The surface covered by this minibinder lay mainly on the β-strands of a 23S rRNA methyltransferase from Lactobacillales, possibly a single domain of the enzyme. It was largely hydrophobic, with charged side chains at its margins. All structures and outcomes described here were computer predictions, untested by experiment.

Target sequence: MKNWLKEGIQPTVVLVDPPRKGLTESFIKASSQTGADRIAYISCNVATMARDIKLYQELGYELQKVQPVDLFPQIHHVECVALLVRAD

Starting binder sequence: GPGIIVIIINPKKSEKLRSAAARDLRDAVIEFADEASKDEMDEDKARELAKAVRSFRKVYGDDFYFPQ

Structure prediction before any mutation:
């Protein structure tokens, strides 16, 4: 993350697939500082995803869509995929 | 770091993406994040993205990946 800013890299989309604990606040702030137009968030834990999305919203992103996906129905593995878009 | 981070800076260039898993992930991210996602078929794009992430993790593990 830090090297991206030093090299002047500005991503179009940042994809995160965090563990059940979700993202740290420092990661959310750093990823927001990249200036990415969109964030794609893949989660197996709705509670931590909702918490993390609220912080992204405070940092200028809007939640555009959330799509649940049942990847492996036989083992009841459901993930949610969210798209956040920069408000301006 | 807490998870996989994929950064797409120039989605039409991919000199270093020799892995099918990395190319599929880049393409799936572009499809899901496209402005044309007004389509009610966003579930299909979301499913393909989730599948691409799992394939990517099988190749690269849980480490950060930075396609350029």
């Amino acid at each position: 993350m830090k090297n991206w800013l030093k090299e002047g890299i500005q991503p179009t989309v940042v994809l995160v697939d965090p563990p059940r604990k979700g993202l740290t606040e420092s990661f959310i702030k750093a990823s927001s500082q990249t200036g990415a137009d969109r964030i794609a968030y893949i989660s197996c834990n709705v509670a931590t995803m909702a918490r993390d999305i609220k912080l992204y919203q405070e940092l200028g992103y809007e939640l555009q869509k959330v799509q649940p996906v049942d990847l492996f129905p036989q083992i009841h593995h459901v993930e949610c995929v969210a798209l956040l878009v920069r408000a301006d | 770091g807490p998870g996989i981070i994929v950064i797409i800076i120039n989605p039409k260039k991919s000199e270093k993406l020799r892995s099918a898993a990395a190319r599929d992930l880049r393409d799936a991210v572009i499809e899901f994040a496209d402005e044309a996602s007004k389509d009610e078929m966003d579930e299909d794009k979301a499913r393909e993205l989730a599948k691409a992430v799992r394939s990517f993790r099988k190749v690269y593990g849980d480490d950060f990946y930075f396609p350029q």

The binder began with its first helix against target Val13, Leu15 and Leu83, and its second helix across target Ile42, Val69, Leu71 and Val81. Binder Arg54 and Arg57 formed salt bridges with target Glu79 and Asp17, respectively. Each round mutated the running best, initially this design, and was compared with it.

## Round 1: I5L+A50I

As far as binding the target went, I5L+A50I was predicted to be beneficial. In the binder's second helix, Ala50 had rested only on target Leu71, whereas Ile50 also reached Ile42, Val69 and Val81, plausibly filling a hydrophobic hollow. In the binder's strand, Ile5 had grazed target Leu15, and Leu5 made a backbone hydrogen bond with target Asp17. Either mutation could have helped, and both were carried forward.

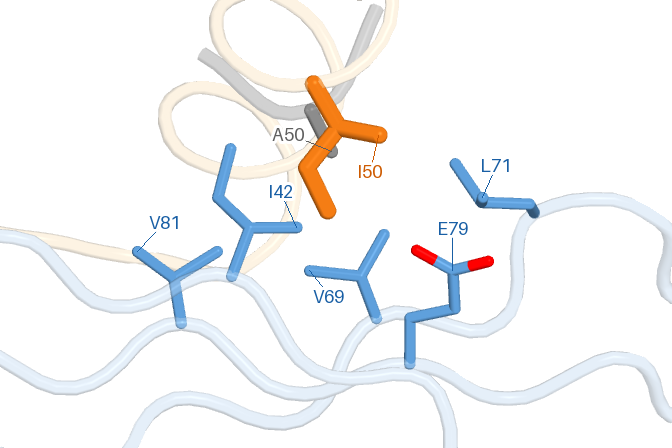
A50I near target Ile42, Val69, Leu71 and Val81, with the old side chain gray, the new one orange and target residues blue. Each close-up shows one of several predicted models, with close polar atoms joined by dashes; the discussion ignores those that don't recur across predictions.

## Round 2: I7V+N10D

The computed binding call for I7V+N10D was a gain. Binder Val7 kept the backbone hydrogen bond and nonpolar contact that Ile7 had made with target Leu15. Loop residue Asp10, like Asn10, only skimmed the target around Gln10 and Pro11. These contacts did not explain the improvement, but the pair joined the running best.

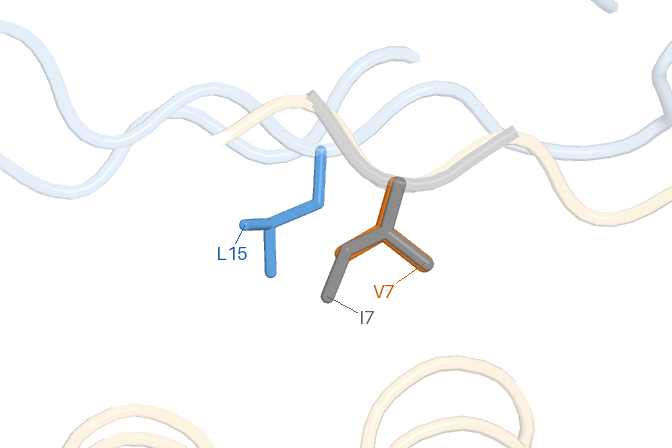
I7V beside target Leu15.

## Round 3: D42Q+I50D

The D42Q+I50D mutations severely compromised predicted affinity, and the binder could no longer be placed reliably on the target. Binder Asp42, in the loop between the helices, had merely brushed target Gln67, while Ile50 had occupied the hydrophobic hollow. Burying a carboxylate without a partner is costly, so I50D was the likelier cause. Neither mutation was kept.

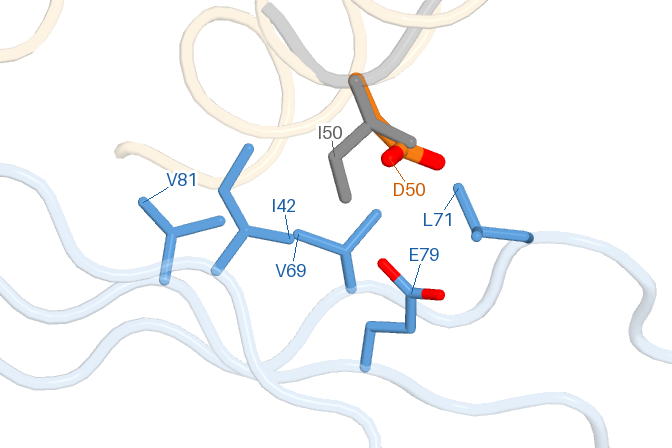
I50D with target Ile42, Val69, Leu71 and Val81.

## Round 4: I4L+S37E

Basically, I4L+S37E pushed modelled binding upward. Just before the binder's strand, Leu4 retained the contacts of Ile4 with target Pro18 and Leu23 and added Phe27. In the first helix, Ser37 had made a hydrogen bond involving the backbone with target Gln64. The longer, acidic Glu37 instead formed a salt bridge with target Arg38 and lay against Leu83 and Val85. Both mutations suited their surroundings chemically, and both were retained.

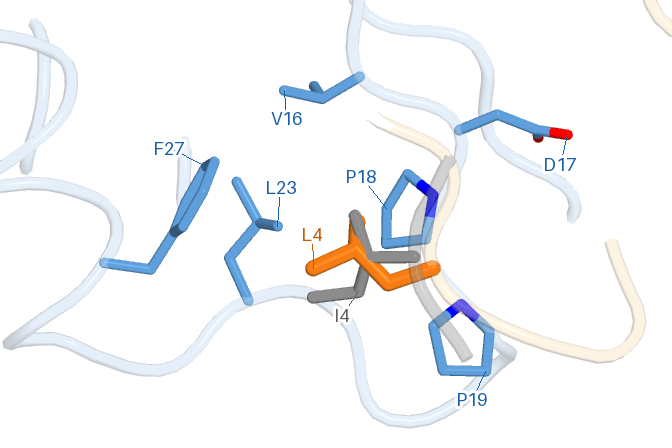
I4L near target Pro18, Leu23 and Phe27.

## Round 5: V29W+A46W

For target binding, V29W+A46W was predicted to be strongly detrimental. Both helix positions gained contacts: binder Trp29 added target Arg38 to Val13 and Leu15, and Trp46 spread from target Gln67 to Lys65, Val69 and Val81. However, binder Leu5 and Ile9 lost backbone hydrogen bonds to target Asp17 and Thr12. The bulky rings may have levered the binder's strand out of position, and the pair was discarded.

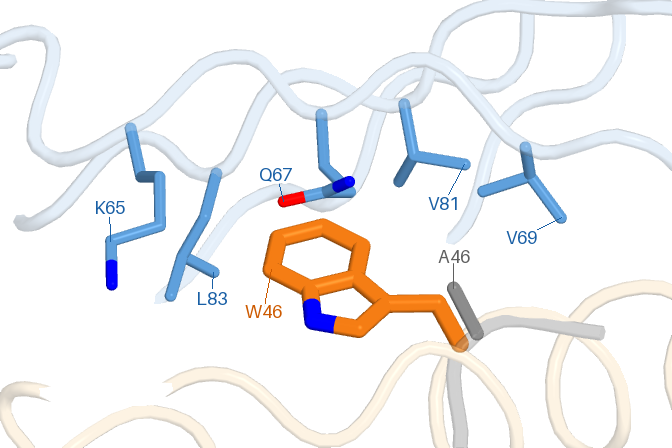
A46W with target Lys65, Gln67, Val69 and Val81.

## Round 6: P11L+A33V+D42T

The predicted call for P11L+A33V+D42T was a gain in binding. In the loop after the binder's strand, Leu11 extended the contact of Pro11 with target Thr12 to Val13. Helix residue Val33 stayed against target Arg38 but exchanged Val13 for Leu83. Binder Thr42 settled against target Lys65 and Gln67 and hydrogen-bonded to the latter, which Asp42 had only brushed. The closer fit may have helped, and all three were carried forward.

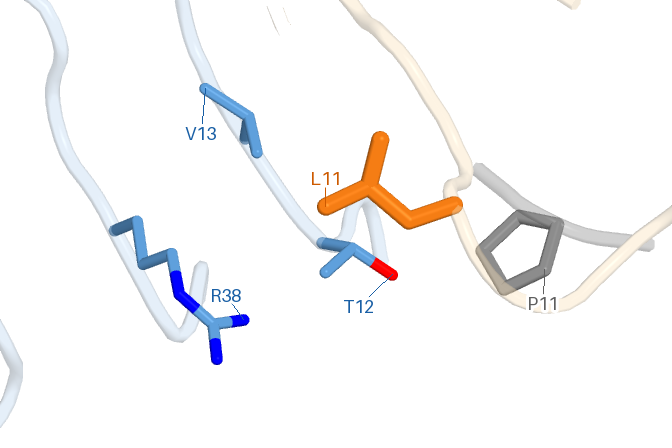
P11L near target Thr12 and Val13, with the old binder superimposed on the new pose.

## Round 7: L4N+I8T+A36L+R54L

The L4N+I8T+A36L+R54L mutations sharply reduced computed affinity. Polar Asn4 gave up the binder's hold on target Pro18 and Leu23, and strand residue Thr8 lost the contacts of Ile8 with target Trp4 and Pro11. Binder Leu54 could not maintain the salt bridge to target Glu79, while Leu36 added target Gln64 to the Lys65 and Leu83 contacts of Ala36. Lost hydrophobic contact was a plausible cause, though no mutation was isolated. The set was dropped.

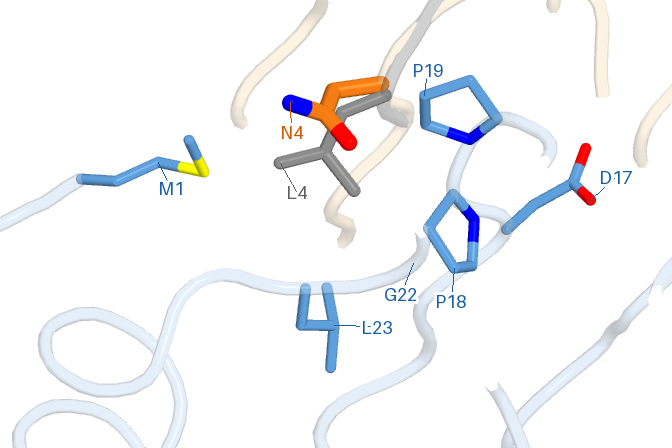
L4N near target Asp17, Pro18, Pro19 and Leu23.

## Round 8: G1S+A36V+Y65H+F66T

In the prediction, G1S+A36V+Y65H+F66T moved binding upward. At the binder's N-terminus, Gly1 had hovered near target Asp17, and Ser1, with its added hydroxyl, hydrogen-bonded to that residue. Helix residue Val36 kept the contacts of Ala36 with target Lys65 and Leu83. In the binder's tail, previously free of lasting contact at these positions, His65 touched target Met1 while Thr66 stayed unengaged. The new hydrogen bond may have contributed, although binder Thr42 lost its bond to target Gln67. All four entered the running best.

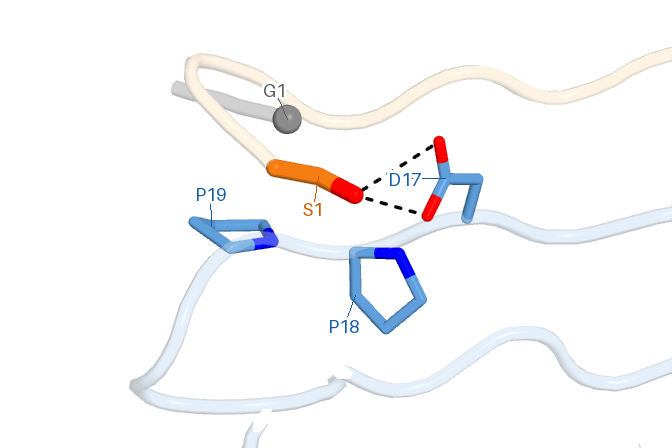
G1S beside target Asp17, Pro18 and Pro19.

## Round 9: S1F+E37T

As far as binding went, S1F+E37T was computed to be detrimental. Binder Phe1 lost the hydrogen bond to target Asp17 and found no lasting contact in its place. Binder Thr37, short and uncharged, could not form the salt bridge to target Arg38. The loss of these polar interactions probably accounted for the decline, and the pair was set aside.

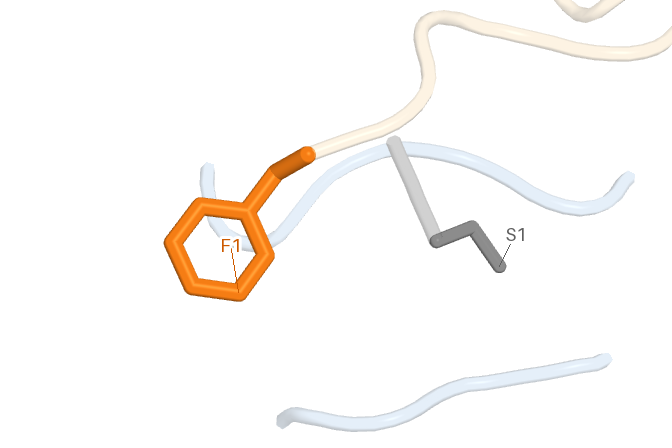
S1F, with the old binder superimposed on the new pose and no target residue close enough to be drawn.

## Round 10: L4V+I9M+V36W+E37I

The modelled binding call for L4V+I9M+V36W+E37I was a large loss. Binder Val4 still touched target Pro18 and also met Leu23, but Met9 lost the strand's backbone hydrogen bond to target Val13. Binder Trp36 spread widely, including over target Ala40, Leu83 and Val85, while Ile37 lay against target Arg38 without pairing with its charge. Binder Ser1 also released target Asp17. Added bulk apparently could not replace these polar interactions, and none of the mutations was kept.

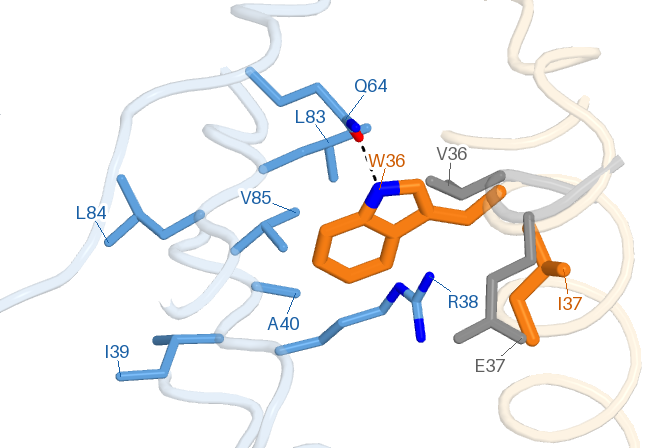
V36W and E37I near target Arg38, Ala40, Leu83 and Val85, with the old binder superimposed on the new pose.

## Round 11: M41P+E43Q+A46M+R47H

The M41P+E43Q+A46M+R47H mutations compromised predicted affinity. In the binder's loop, Pro41 abandoned the contacts of Met41 with target Lys65 and Gln67. In the second helix, Glu43 and Arg47 had each lain against target Val69 and hydrogen-bonded to the backbone of Asp70. Gln43 and His47 made neither bond, although His47 touched target Val69 and Leu71. Binder Met46 reached beyond target Gln67 as far as Glu79 and Val81, but this seemingly did not compensate. The running best stood.

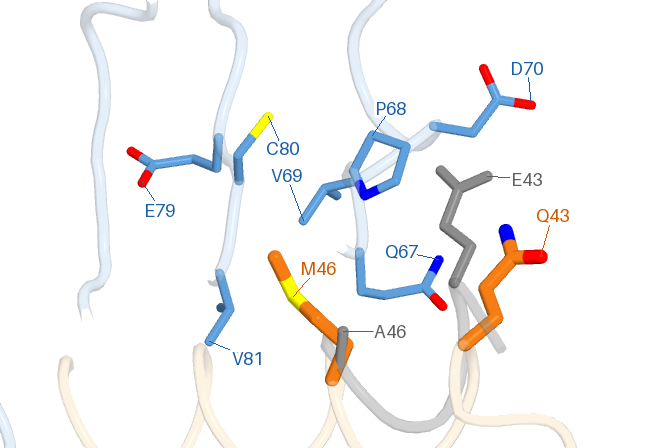
A46M and E43Q near target Gln67, Val69, Asp70 and Val81.

## Round 12: V7E+E43F+A46S

Basically, V7E+E43F+A46S drove expected binding steeply downward. Binder Glu7 kept the backbone hydrogen bond to target Leu15 but lost the nonpolar contact, for which a charged side chain was poorly suited. Binder Phe43 touched target Val69 without bonding to Asp70, while Ser46 added target Val81 to Gln67. The bond between binder Ser1 and target Asp17 also disappeared. Any of these losses could have mattered, and the set was discarded.

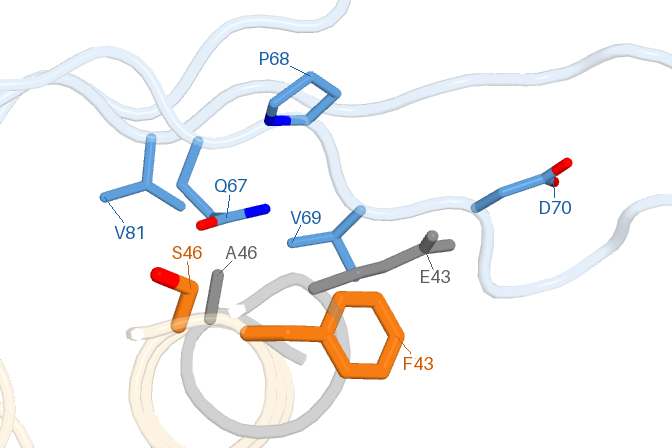
E43F and A46S near target Gln67, Val69, Asp70 and Val81.

## Round 13: L4F+I9W+D10H+L11H

For binding the target, L4F+I9W+D10H+L11H was modelled as detrimental. Binder Phe4 only grazed target Pro18, and Trp9 lost the backbone hydrogen bond to target Val13. Binder His10 remained as peripheral as Asp10, and His11 lay on target Gln10 and Pro11 instead of Val13. Binder Ser1 again let go of target Asp17. The rings may have loosened both ends of the binder's strand, and they were not retained.

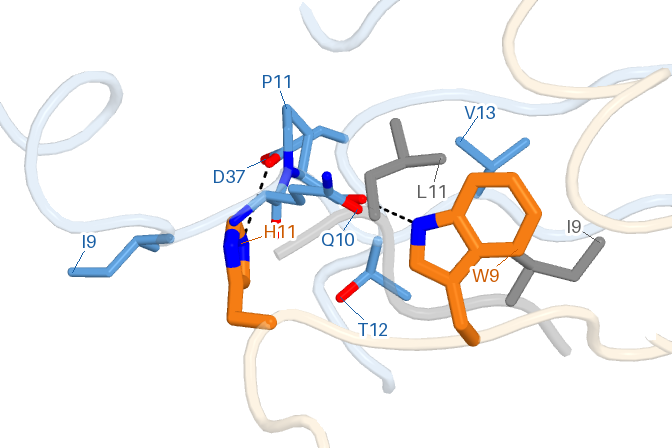
L11H and I9W near target Gln10, Pro11, Thr12 and Val13, with the old binder superimposed on the new pose.

## Round 14: D63G

The computed binding call for D63G was a gain. Neither Asp63 nor Gly63, in the binder's tail, made lasting contact with the target. Elsewhere, binder Ile8 gained target Val14 and binder Val53 gained target Leu15, while binder Leu5 and Leu25 lost contacts. These shifts offered no clear explanation, although removing a charge or freeing the backbone could have acted indirectly. D63G was carried forward.

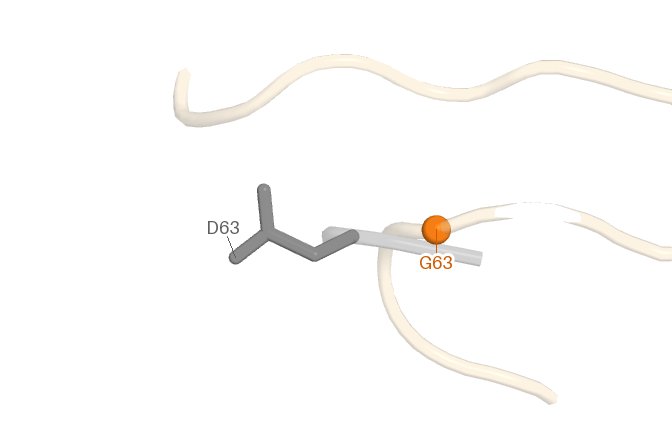
D63G, with no target residue close enough to be drawn.

## Round 15: R47Y+I50W+V53I

The R47Y+I50W+V53I mutations left predicted affinity about the same. Binder Tyr47 kept target Val69 and traded the Asp70 hydrogen bond for contact with Leu71. Binder Trp50 kept target Leu71 but exchanged Val69 and Val81 for Glu79, which lost its salt bridge to binder Arg54. Binder Ile53 held target Leu15 and Ile42 but not Asp17. This face of the second helix seemed to tolerate larger hydrophobic residues without profiting from them, and the running best was unchanged.

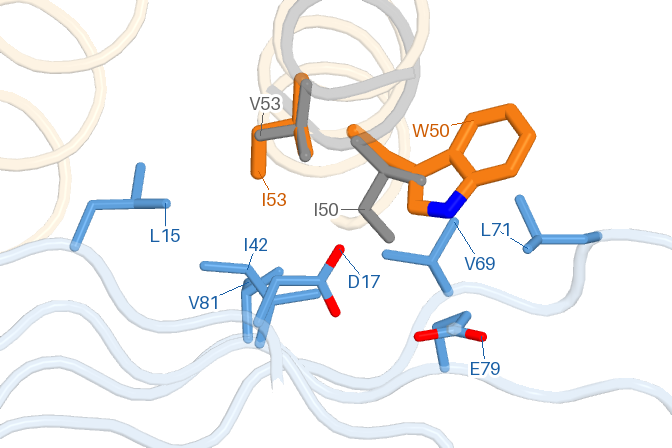
I50W and V53I near target Leu15, Ile42, Leu71 and Glu79.

## Round 16: R54H

Basically, R54H pushed modelled binding in neither direction. Binder His54 lost the salt bridge to target Glu79 and only skimmed that residue and Leu71. Because this mutation was made alone, it suggested that the bridge contributed little and that its loss was unlikely to explain Round 7 by itself. Arg54 remained in the running best.

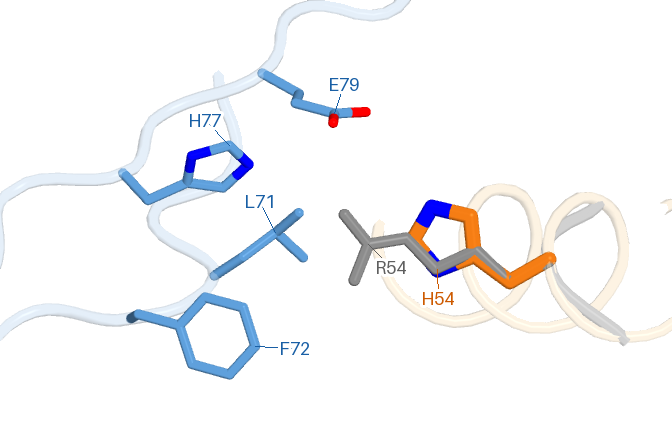
R54H near target Leu71 and Glu79.

## Round 17: I8A+D10E

As far as binding went, I8A+D10E was predicted to be neutral. Binder Ala8 touched target Trp4 and Pro11, whereas Ile8 had touched Val14, and Glu10 stayed on the fringe near target Thr12. A large side chain therefore seemed unnecessary at binder position 8. The pair was not adopted.

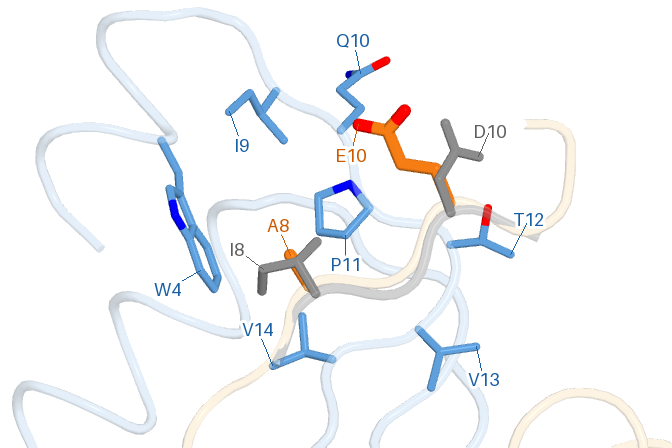
I8A and D10E near target Trp4, Pro11, Thr12 and Val14.

## The resulting design

The overall best was the design from Round 14, which combined the mutations of Rounds 1, 2, 4, 6, 8 and 14. Its predicted binding was far better than that of the starting design, and its interface was modelled with confidence.

Final binder sequence: SPGLLVVIIDLKKSEKLRSAAARDLRDAVIEFVDEVEKDEMTEDKARELIKAVRSFRKVYGDGFHTPQ

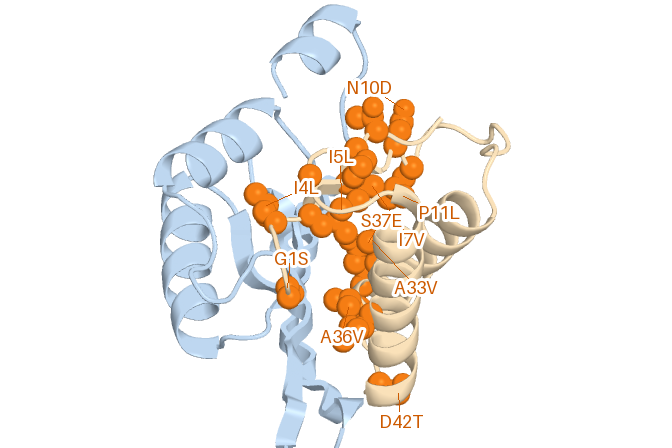
The final complex, with the target pale blue, the binder pale orange and side chains that differ from the start shown as orange spheres.

The predictions favored a binder strand paired with the target's strand, through backbone hydrogen bonds from binder Leu5, Val7 and Ile9 to target Asp17, Leu15 and Val13. Aliphatic side chains suited this strand and neighboring binder positions 4 and 11. The helices supplied hydrophobic cover, with binder Val29, Phe32 and Val36 over target Val13, Val81 and Leu83, and binder Leu49, Ile50 and Val53 over target Ile42, Val69, Leu71 and Leu15.

Around this core, the favored designs offered binder Ser1 and Arg57 to target Asp17, binder Glu37 to target Arg38, and binder Glu43 and Arg47 to the backbone of target Asp70. Binder positions 8, 10 and 54 appeared more forgiving.

The predictions argued against acidic residues at binder positions 7 and 50, against tryptophan at 9, 29, 36 and 46, and against giving up the polar partners at 1, 37 and 43, although each was tested only alongside other mutations. Bulk that added contacts while disturbing the strand pairing was not favored.